# Side-chain changes in a minibinder against an actinomycete DsbA family protein

A methionine on one of the target's helices offers a nonpolar surface in a site otherwise rich in charged residues. The target is a DsbA family protein from Actinomycetes, and the design is an 80-residue minibinder. All structures and outcomes here come from prediction, and none reflects a measured affinity.

Target sequence: MSETNTAPVVLDVWCELQCPDCRTALDDLRALRARYGDRLELRLRHFPLEKHKHSYAAAQAAEEAAEQGQGWPYAEAVLARAEELGARGEALLTEVAGELGLDAEEVDIALVDGRHMLIVDADQAEGKAIGVTGTPTYAIGGELLDGSKNQDGLRERIEEIADRLLAEG

Starting binder: NLDRARRKLRFMALWLQFKDPKFDPDAFEAAIDGAESTEEALEVLRAMVEAVGEDREGADFSGPISFDDMIEQTVEVIRQ

A model of the two together, with the target as the first chain:
């Protein structure tokens, strides 16, 4: 009997790129990638916050970067400079695109014409529908884990769920 | 740059249509295309905002960016 090839465990991360707590979470996301490799698929789910003036633009820029093949590298680079994003807005978004070798002019055009609006809006709506109220919030194995106030122990809980799902599949 | 302003006005029109089913972006197409200055582009924006009004029946402006913030961002692009 052939082993049915198992799909990777999916970790959805509702996040916005001006958020200091999402920036803090990057160490955990890197550790999770290192531990699981291709057995864990991290999905960036957009959750722009009205209180963060540039989070909607940053989400759209990250979708354009993803279309150019560098979604997570772009999102991580912007998060590392979240305070600069607050001060500089779209200028930072195109600068980061250029530093990563992306087509930065196309990123600027994407922000102006709003081509990724529906993807960003759909992610936020889905997050709200399942109970996301802040960022970062993780979904894995049917469990929602709210990291918006305290991230202690959340990576360990994610690992427990991921290990269980991988053993079962 | 007037080309960027016109692109942003088209995005604004589509965004308004998404939030308010009664909004007709085609009604503004000629005005957007015909704007030849920052002042004219801002007048088109004002006309679109007036056409929607706040608290329209059936409209839903909840979402990742507020109505006021979208207007402010559009003004910023037009004035660049």
């Amino acid at each position: 009997m052939s082993e049915t090839n198992t799909a990777p465990v999916v970790l959805d991360v509702w996040c916005e790129l001006q958020c200091p707590d999402c920036r803090t979470a990057l160490d955990d996301l890197r550790a999770l990638r290192a531990r699981y490799g291709d057995r864990l698929e991290l999905r960036l789910r957009h959750f722009p916050l009205e209180k963060h003036k540039h989070s909607y633009a940053a989400a759209q820029a990250a979708e354009e970067a993803a279309e150019q093949g560098q979604g997570w590298p772009y999102a991580e680079a912007v998060l590392a400079r979240a305070e600069e994003l607050g001060a500089r807005g779209e200028a930072l978004l195109t600068e980061v695109a250029g530093e990563l070798g992306l087509d930065a002019e196309e990123v600027d055009i994407a922000l102006v014409d709003g081509r990724h609006m529906l993807i960003v809006d759909a992610d936020q709506a889905e997050g709200k529908a399942i109970g996301v109220t802040g960022t970062p919030t993780y979904a894995i194995g049917g469990e929602l884990l709210d990291g918006s106030k305290n991230q202690d122990g959340l990576r360990e809980r994610i690992e427990e769920i991921a290990d269980r799902l991988l053993a079962e599949g | 740059n007037l080309d960027r302003a016109r692109r942003k006005l088209r995005f604004m029109a589509l965004w308004l249509q998404f939030k308010d089913p009664k909004f007709d972006p085609d009604a503004f197409e000629a005005a957007i295309d015909g704007a030849e200055s920052t002042e004219e582009a801002l007048e088109v924006l004002r006309a679109m905002v007036e056409a929607v009004g706040e608290d329209r029946e059936g409209a839903d402006f909840s979402g990742p960016i507020s109505f006021d913030d979208m207007i402010e961002q559009t003004v910023e692009v037009i004035r660049q």

Initially, binder helix 1 rests F11 and W15 on that methionine, target M117. Binder loop residues P64 and I65 meet target Y56, and helix 4 reaches target K53. Each candidate is built from and compared with the parent, the best design so far.

## F18I and E40D

Binder F18, in helix 1, only grazes target L118 and D121, while E40 in helix 3 makes no lasting contact. The candidate scores far above the starting design and becomes the parent. I18 rests on target M117, binder D69 gains target K53, and binder P64 loses target D121. The branched side chain may fit the methionine better than the ring does, although neither mutation is tested alone.

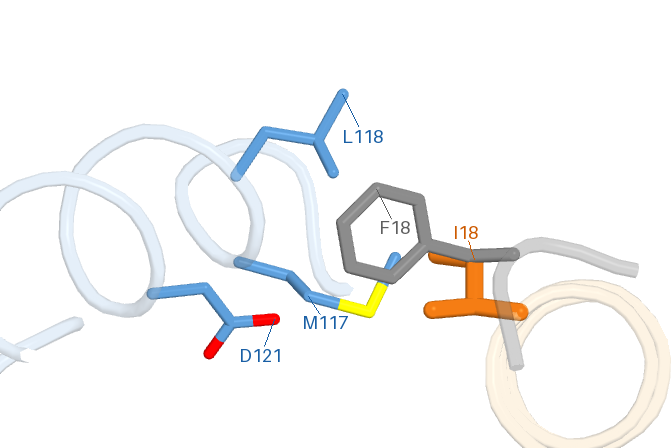
F18I with target M117, L118 and D121, showing the old side chain in gray, the new in orange and target residues in blue. Throughout, dashed lines are the polar contacts of just the one model drawn; the text follows the consensus of the predictions, so the two can differ.

## F11R

In helix 1, F11 lies against target D113, G114 and M117. Arginine here scores far below the parent. No reliable bound arrangement emerges. Despite the nearby aspartate, a flexible, charged chain probably cannot replace a flat ring covering glycine and methionine.

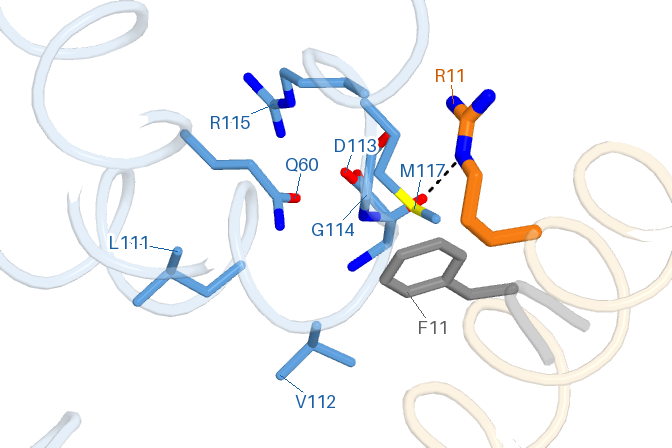
F11R with nearby target residues, including D113, G114 and M117.

## F11M and I65V

These mutations change the ring over target D113, G114 and M117 and shorten the loop isoleucine that touches target Y56. The pair falls far below the parent, and its placement is uncertain. Both replacements are nonpolar, suggesting that size or shape matters at one or both positions.

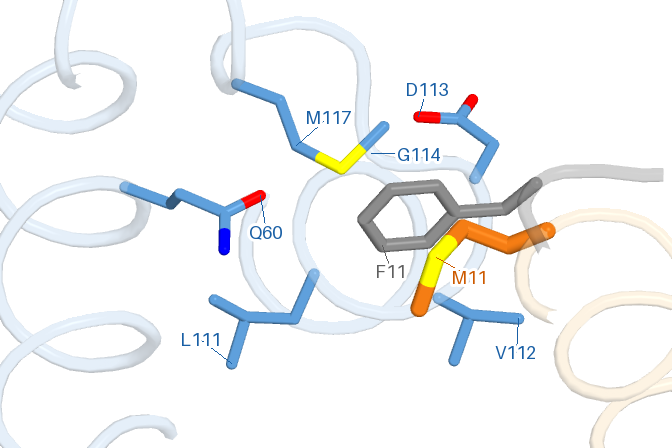
F11M beside target residues including D113, G114 and M117.

## E36T and F61Y

Neither E36 nor F61, both in binder loops, touches the target consistently. This candidate scores above the parent, and both mutations carry forward. Y61 just brushes target E50, the backbone of binder G63 gains a hydrogen bond to that glutamate, and binder M70 leaves target Y56. A shift of the loop may explain the gain, which cannot be assigned to either mutation.

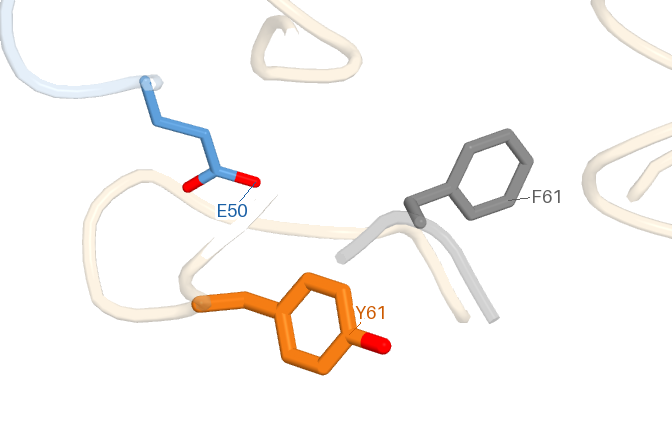
F61Y near target E50, with the old binder laid onto the new pose.

## S62T and G63A

Binder loop residues S62 and G63 hydrogen-bond through their backbones to target K128 and E50, respectively. The result is about level with the parent, which is retained. T62 keeps its backbone bond and adds a side-chain bond to target K128, whereas A63 merely skims target E50, Q124 and K128. The bond gained may offset the bond lost.

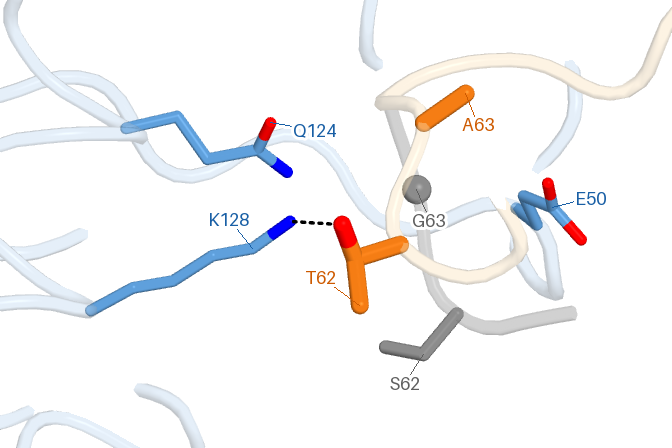
S62T and G63A with target E50, Q124 and K128.

## F11H and G58S

Binder F11 covers target D113, G114 and M117, while loop residue G58 has no regular partner. Together the mutations score far below the parent. H11 keeps those neighbours and hydrogen-bonds to the backbone of target V112, but binder G63 and D69 lose target E50 and K53. A smaller, more polar ring may cover the patch poorly, though G58S could also disturb the loop.

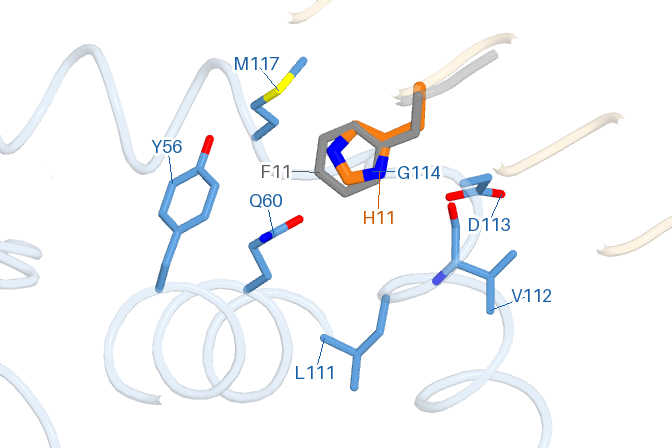
F11H with target residues including V112, D113, G114 and M117.

## R4S and P64F

R4 in helix 1 forms a salt bridge with target D108, and loop residue P64 sits against target P48, Y56 and Q124. The candidate lands far below the parent, without a dependable model of the complex. Removing the charge pair, exchanging a compact, rigid proline for a bulky ring, or both could be responsible.

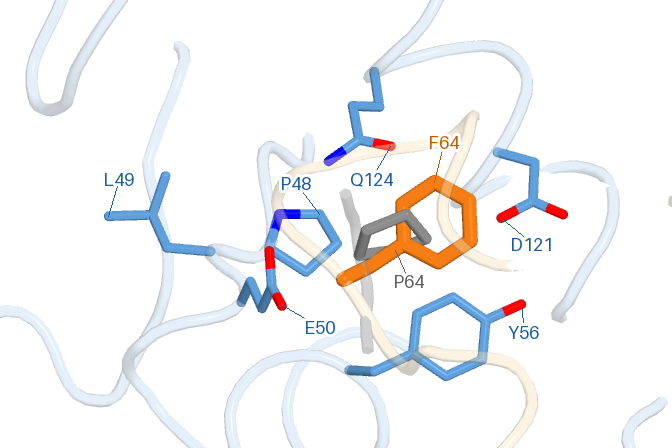
P64F among target residues including P48, Y56 and Q124.

## I65Q

Binder I65 presses on the ring of target Y56. This single mutation scores far below the parent. Q65 still reaches the tyrosine, but the links from binder G63 to target E50 and binder D69 to target K53 disappear. Isoleucine's branched, nonpolar bulk probably seats the loop in a way glutamine cannot.

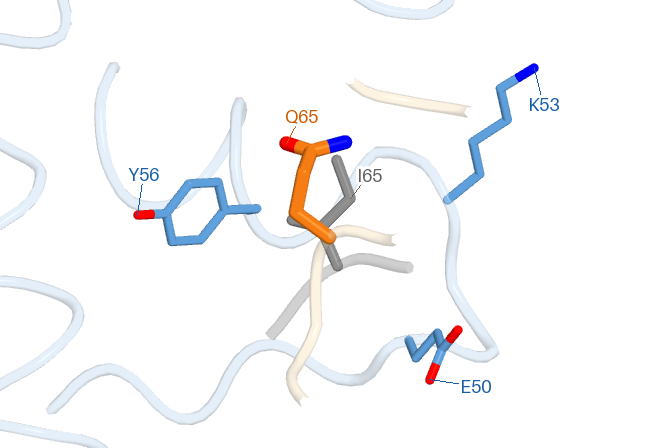
I65Q with target E50, K53 and Y56.

## F11Y and I18R

Both helix 1 residues contact target M117, and F11 also meets target D113 and G114. Changing them drops the candidate far below the parent and leaves its position unresolved. A charge beside the methionine is a plausible cost, but this pair alone cannot separate it from the added hydroxyl.

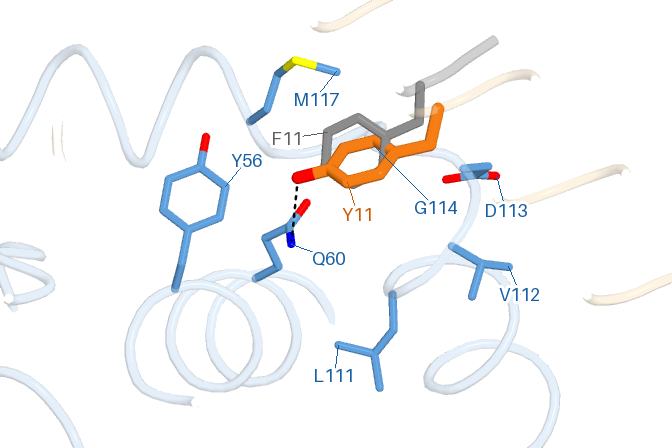
F11Y with target residues including Q60, G114 and M117.

## K8R

K8 in helix 1 hydrogen-bonds to the backbone of target L111 and leans on target V112. Arginine scores above the parent and is carried forward. R8 makes the same contacts, while binder R7 loses its contact with target V112. The guanidinium group may offer better bonding geometry, but the contacts themselves do not explain the gain.

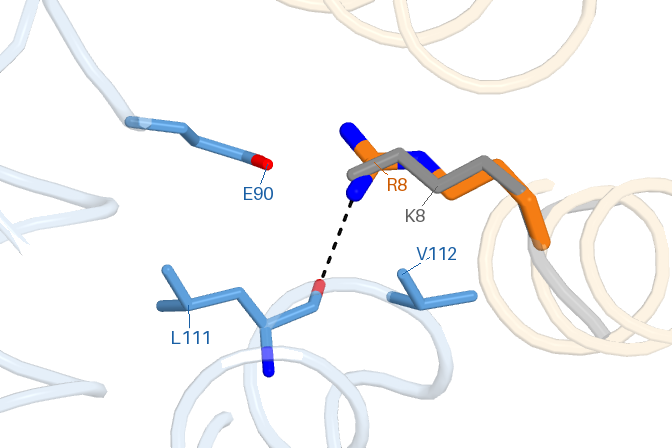
K8R with target E90, L111 and V112.

## Q73E

From helix 4, Q73 hydrogen-bonds to the backbone of target K53. Glutamate puts the candidate far below the parent. E73 loses that bond and sits near target E90. Binder R7 gains target I109 and binder R8 bonds to the backbone of target V112, but binder G63 and D69 lose their partners. Because the side chain's shape hardly changes, charge repulsion and loss of the amide donor are the likely causes.

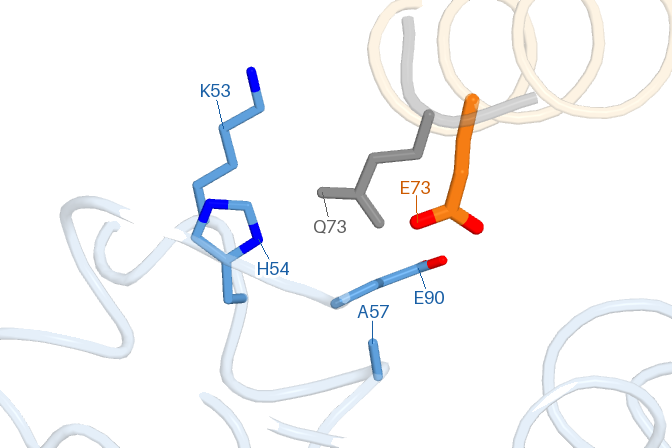
Q73E with target K53, H54, A57 and E90.

## I65R and D69N

Loop residue I65 contacts target Y56, and D69 in helix 4 contacts target K53. The combination scores far below the parent. R65 leaves the tyrosine for target E50, making a backbone hydrogen bond, while N69 keeps target K53 and bonds to the backbone of target E50. Binder L14, G63 and P64 lose target M117, E50 and P48, respectively. The new polar contacts apparently do not repay the lost packing.

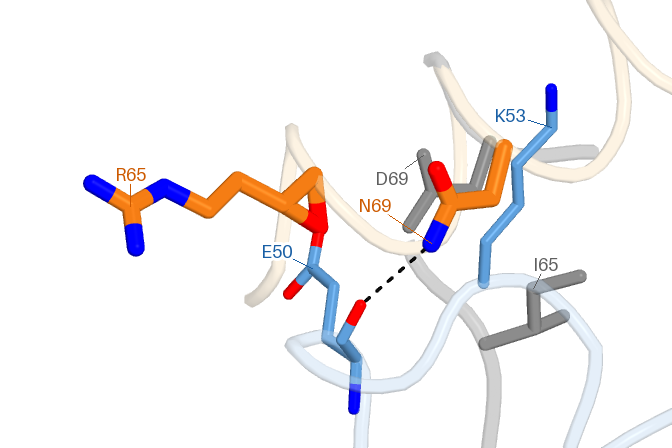
I65R and D69N near target E50 and K53, with the old binder laid onto the new pose.

## F11V and E72Q

Binder F11 spans target D113, G114 and M117, whereas E72 in helix 4 scarcely reaches target K53. This candidate comes in far below the parent and cannot be placed with confidence. Valine is probably too short to replace the ring, although an effect of E72Q is not excluded.

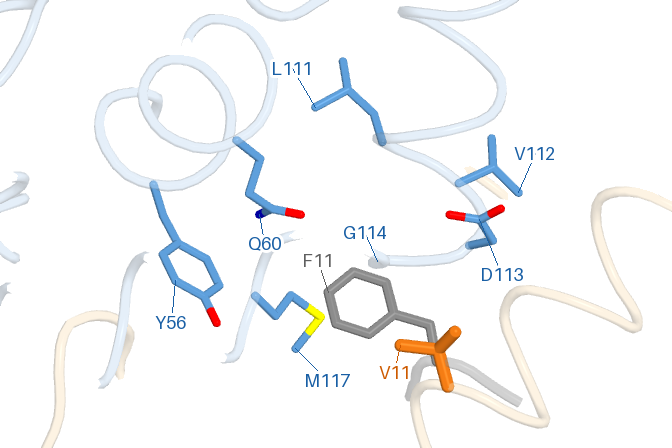
F11V with target residues including D113, G114 and M117.

## F11Y

Here the only change is a hydroxyl on the ring covering target D113, G114 and M117. The candidate scores about the same as the parent, so F11 stays. Y11 preserves the packing and adds a hydrogen bond to target Q60, without evident benefit. A six-membered aromatic ring appears to be what matters. This also implicates I18R in the earlier pairing, though that parent lacks K8R.

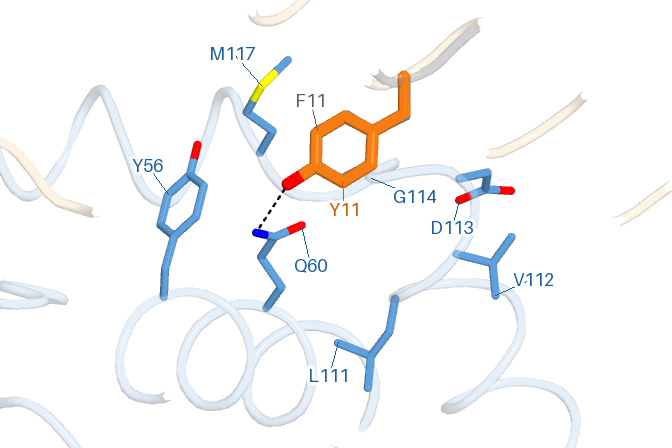
F11Y beside target residues including Q60, D113, G114 and M117.

## W15F and E39A

W15 in helix 1 lies on target M117, and E39 in helix 3 has no persistent contact. The outcome is essentially a tie, and neither mutation is kept. F15 touches target Y56 as well as M117, while binder Y61 settles against target E50 and the binder S62 backbone bonds to target K128. A smaller aromatic ring seems sufficient here.

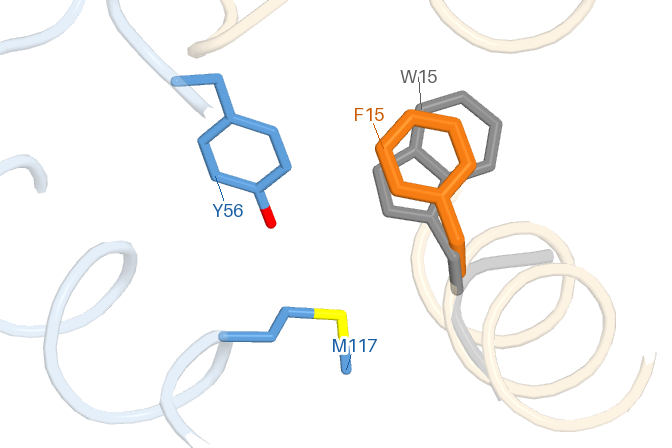
W15F with target Y56 and M117.

## R8H and G63H

Binder R8 engages target V112 and the backbone of target L111, while the loop backbone at G63 bonds to target E50. With both histidines, the design scores far below the parent and has no well-defined placement. Histidine may be too short at position 8, too bulky at position 63, or both.

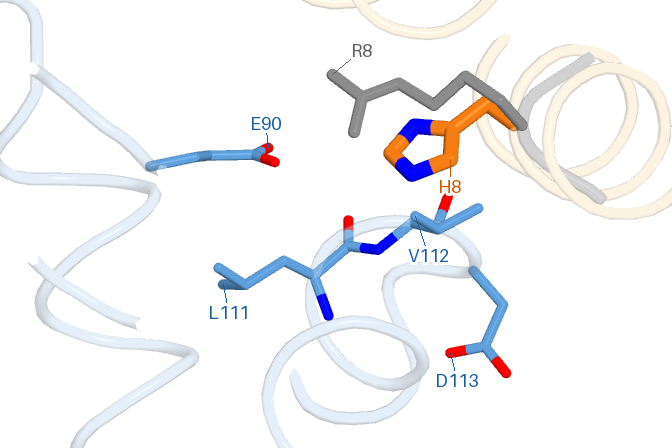
R8H near target E90, L111, V112 and D113, with the variant laid onto the earlier design's pose.

## R4L and I65K

Binder R4 pairs with target D108 and touches target V112, and binder I65 rests on target Y56. The candidate ranks far below the parent. Its modelled arrangement is too uncertain to assign contacts. Leucine cannot form the salt bridge and lysine puts charge at a nonpolar contact, so either could contribute.

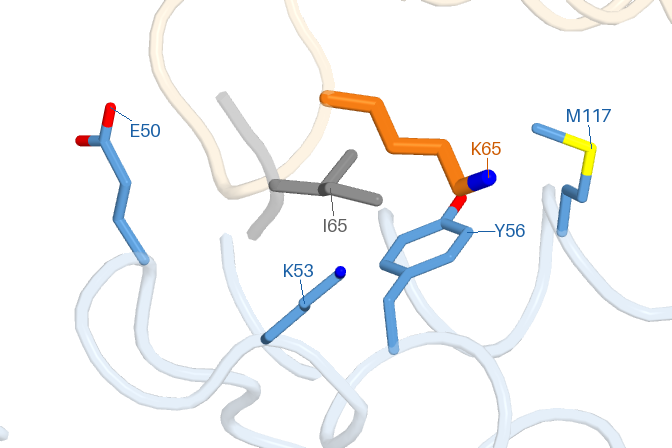
I65K with target E50, K53, Y56 and M117.

## R7Q and I65S

R7 in helix 1 forms a salt bridge with target D113, while I65 lies against target Y56. These mutations score far below the parent. Q7 makes only glancing contact with target V112 and D113, and S65 still touches the tyrosine. Binder S66 and M70 gain target E50 and Y56, respectively, but binder G63 loses its hydrogen bond. The missing charge pair and reduced nonpolar surface are both plausible costs.

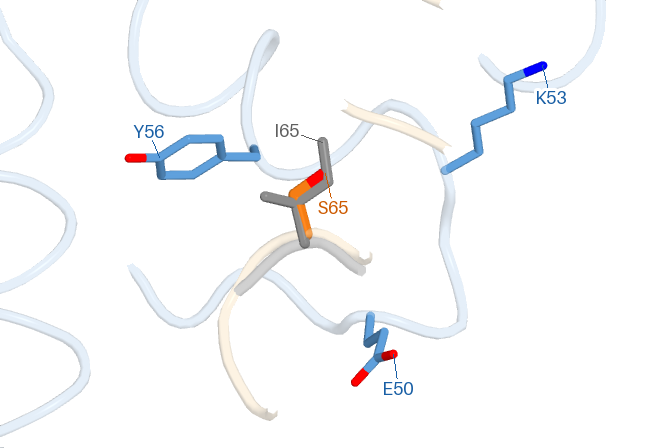
I65S with target E50, K53 and Y56.

## The design with K8R, F18I, E36T, E40D and F61Y

The best design carries these five mutations and scores far above the start, with a confidently predicted interface.

Final binder: NLDRARRRLRFMALWLQIKDPKFDPDAFEAAIDGATSTEDALEVLRAMVEAVGEDREGADYSGPISFDDMIEQTVEVIRQ

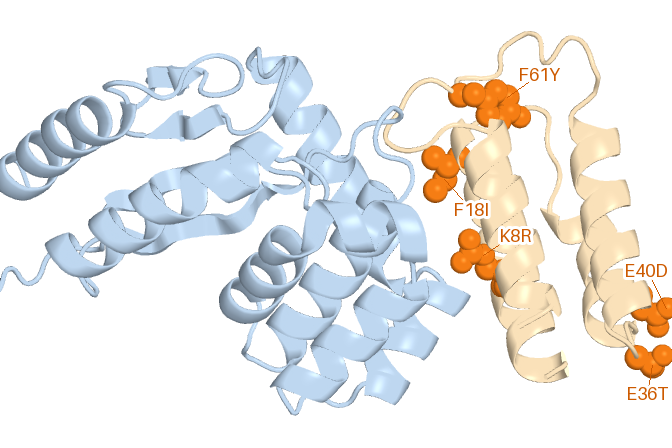
The final complex, with the target in pale blue, the binder in pale orange and side chains that differ from the start as orange spheres.

The predictions favor nonpolar cover for target M117 from binder positions 11, 14, 15 and 18. Position 11 does best with phenylalanine or tyrosine, and position 15 appears to accept tryptophan or phenylalanine. Leucine at 14 and isoleucine at 18 complete the patch. Against target Y56, the favored loop keeps P64 and I65, with the G63 backbone bonded to target E50. Every candidate replacing I65 scores far lower, though only glutamine is tested alone.

Around these patches, the predictions favor arginine at binder position 8, beside target L111 and V112, and a neutral amide at 73 for the backbone of target K53. Paired mutations give weaker support for keeping binder R4 and R7 opposite target D108 and D113. The changes to avoid are negative charge near target E90, charged side chains on the nonpolar patches, and hydrogen bonds gained at the expense of packing on target M117 or Y56.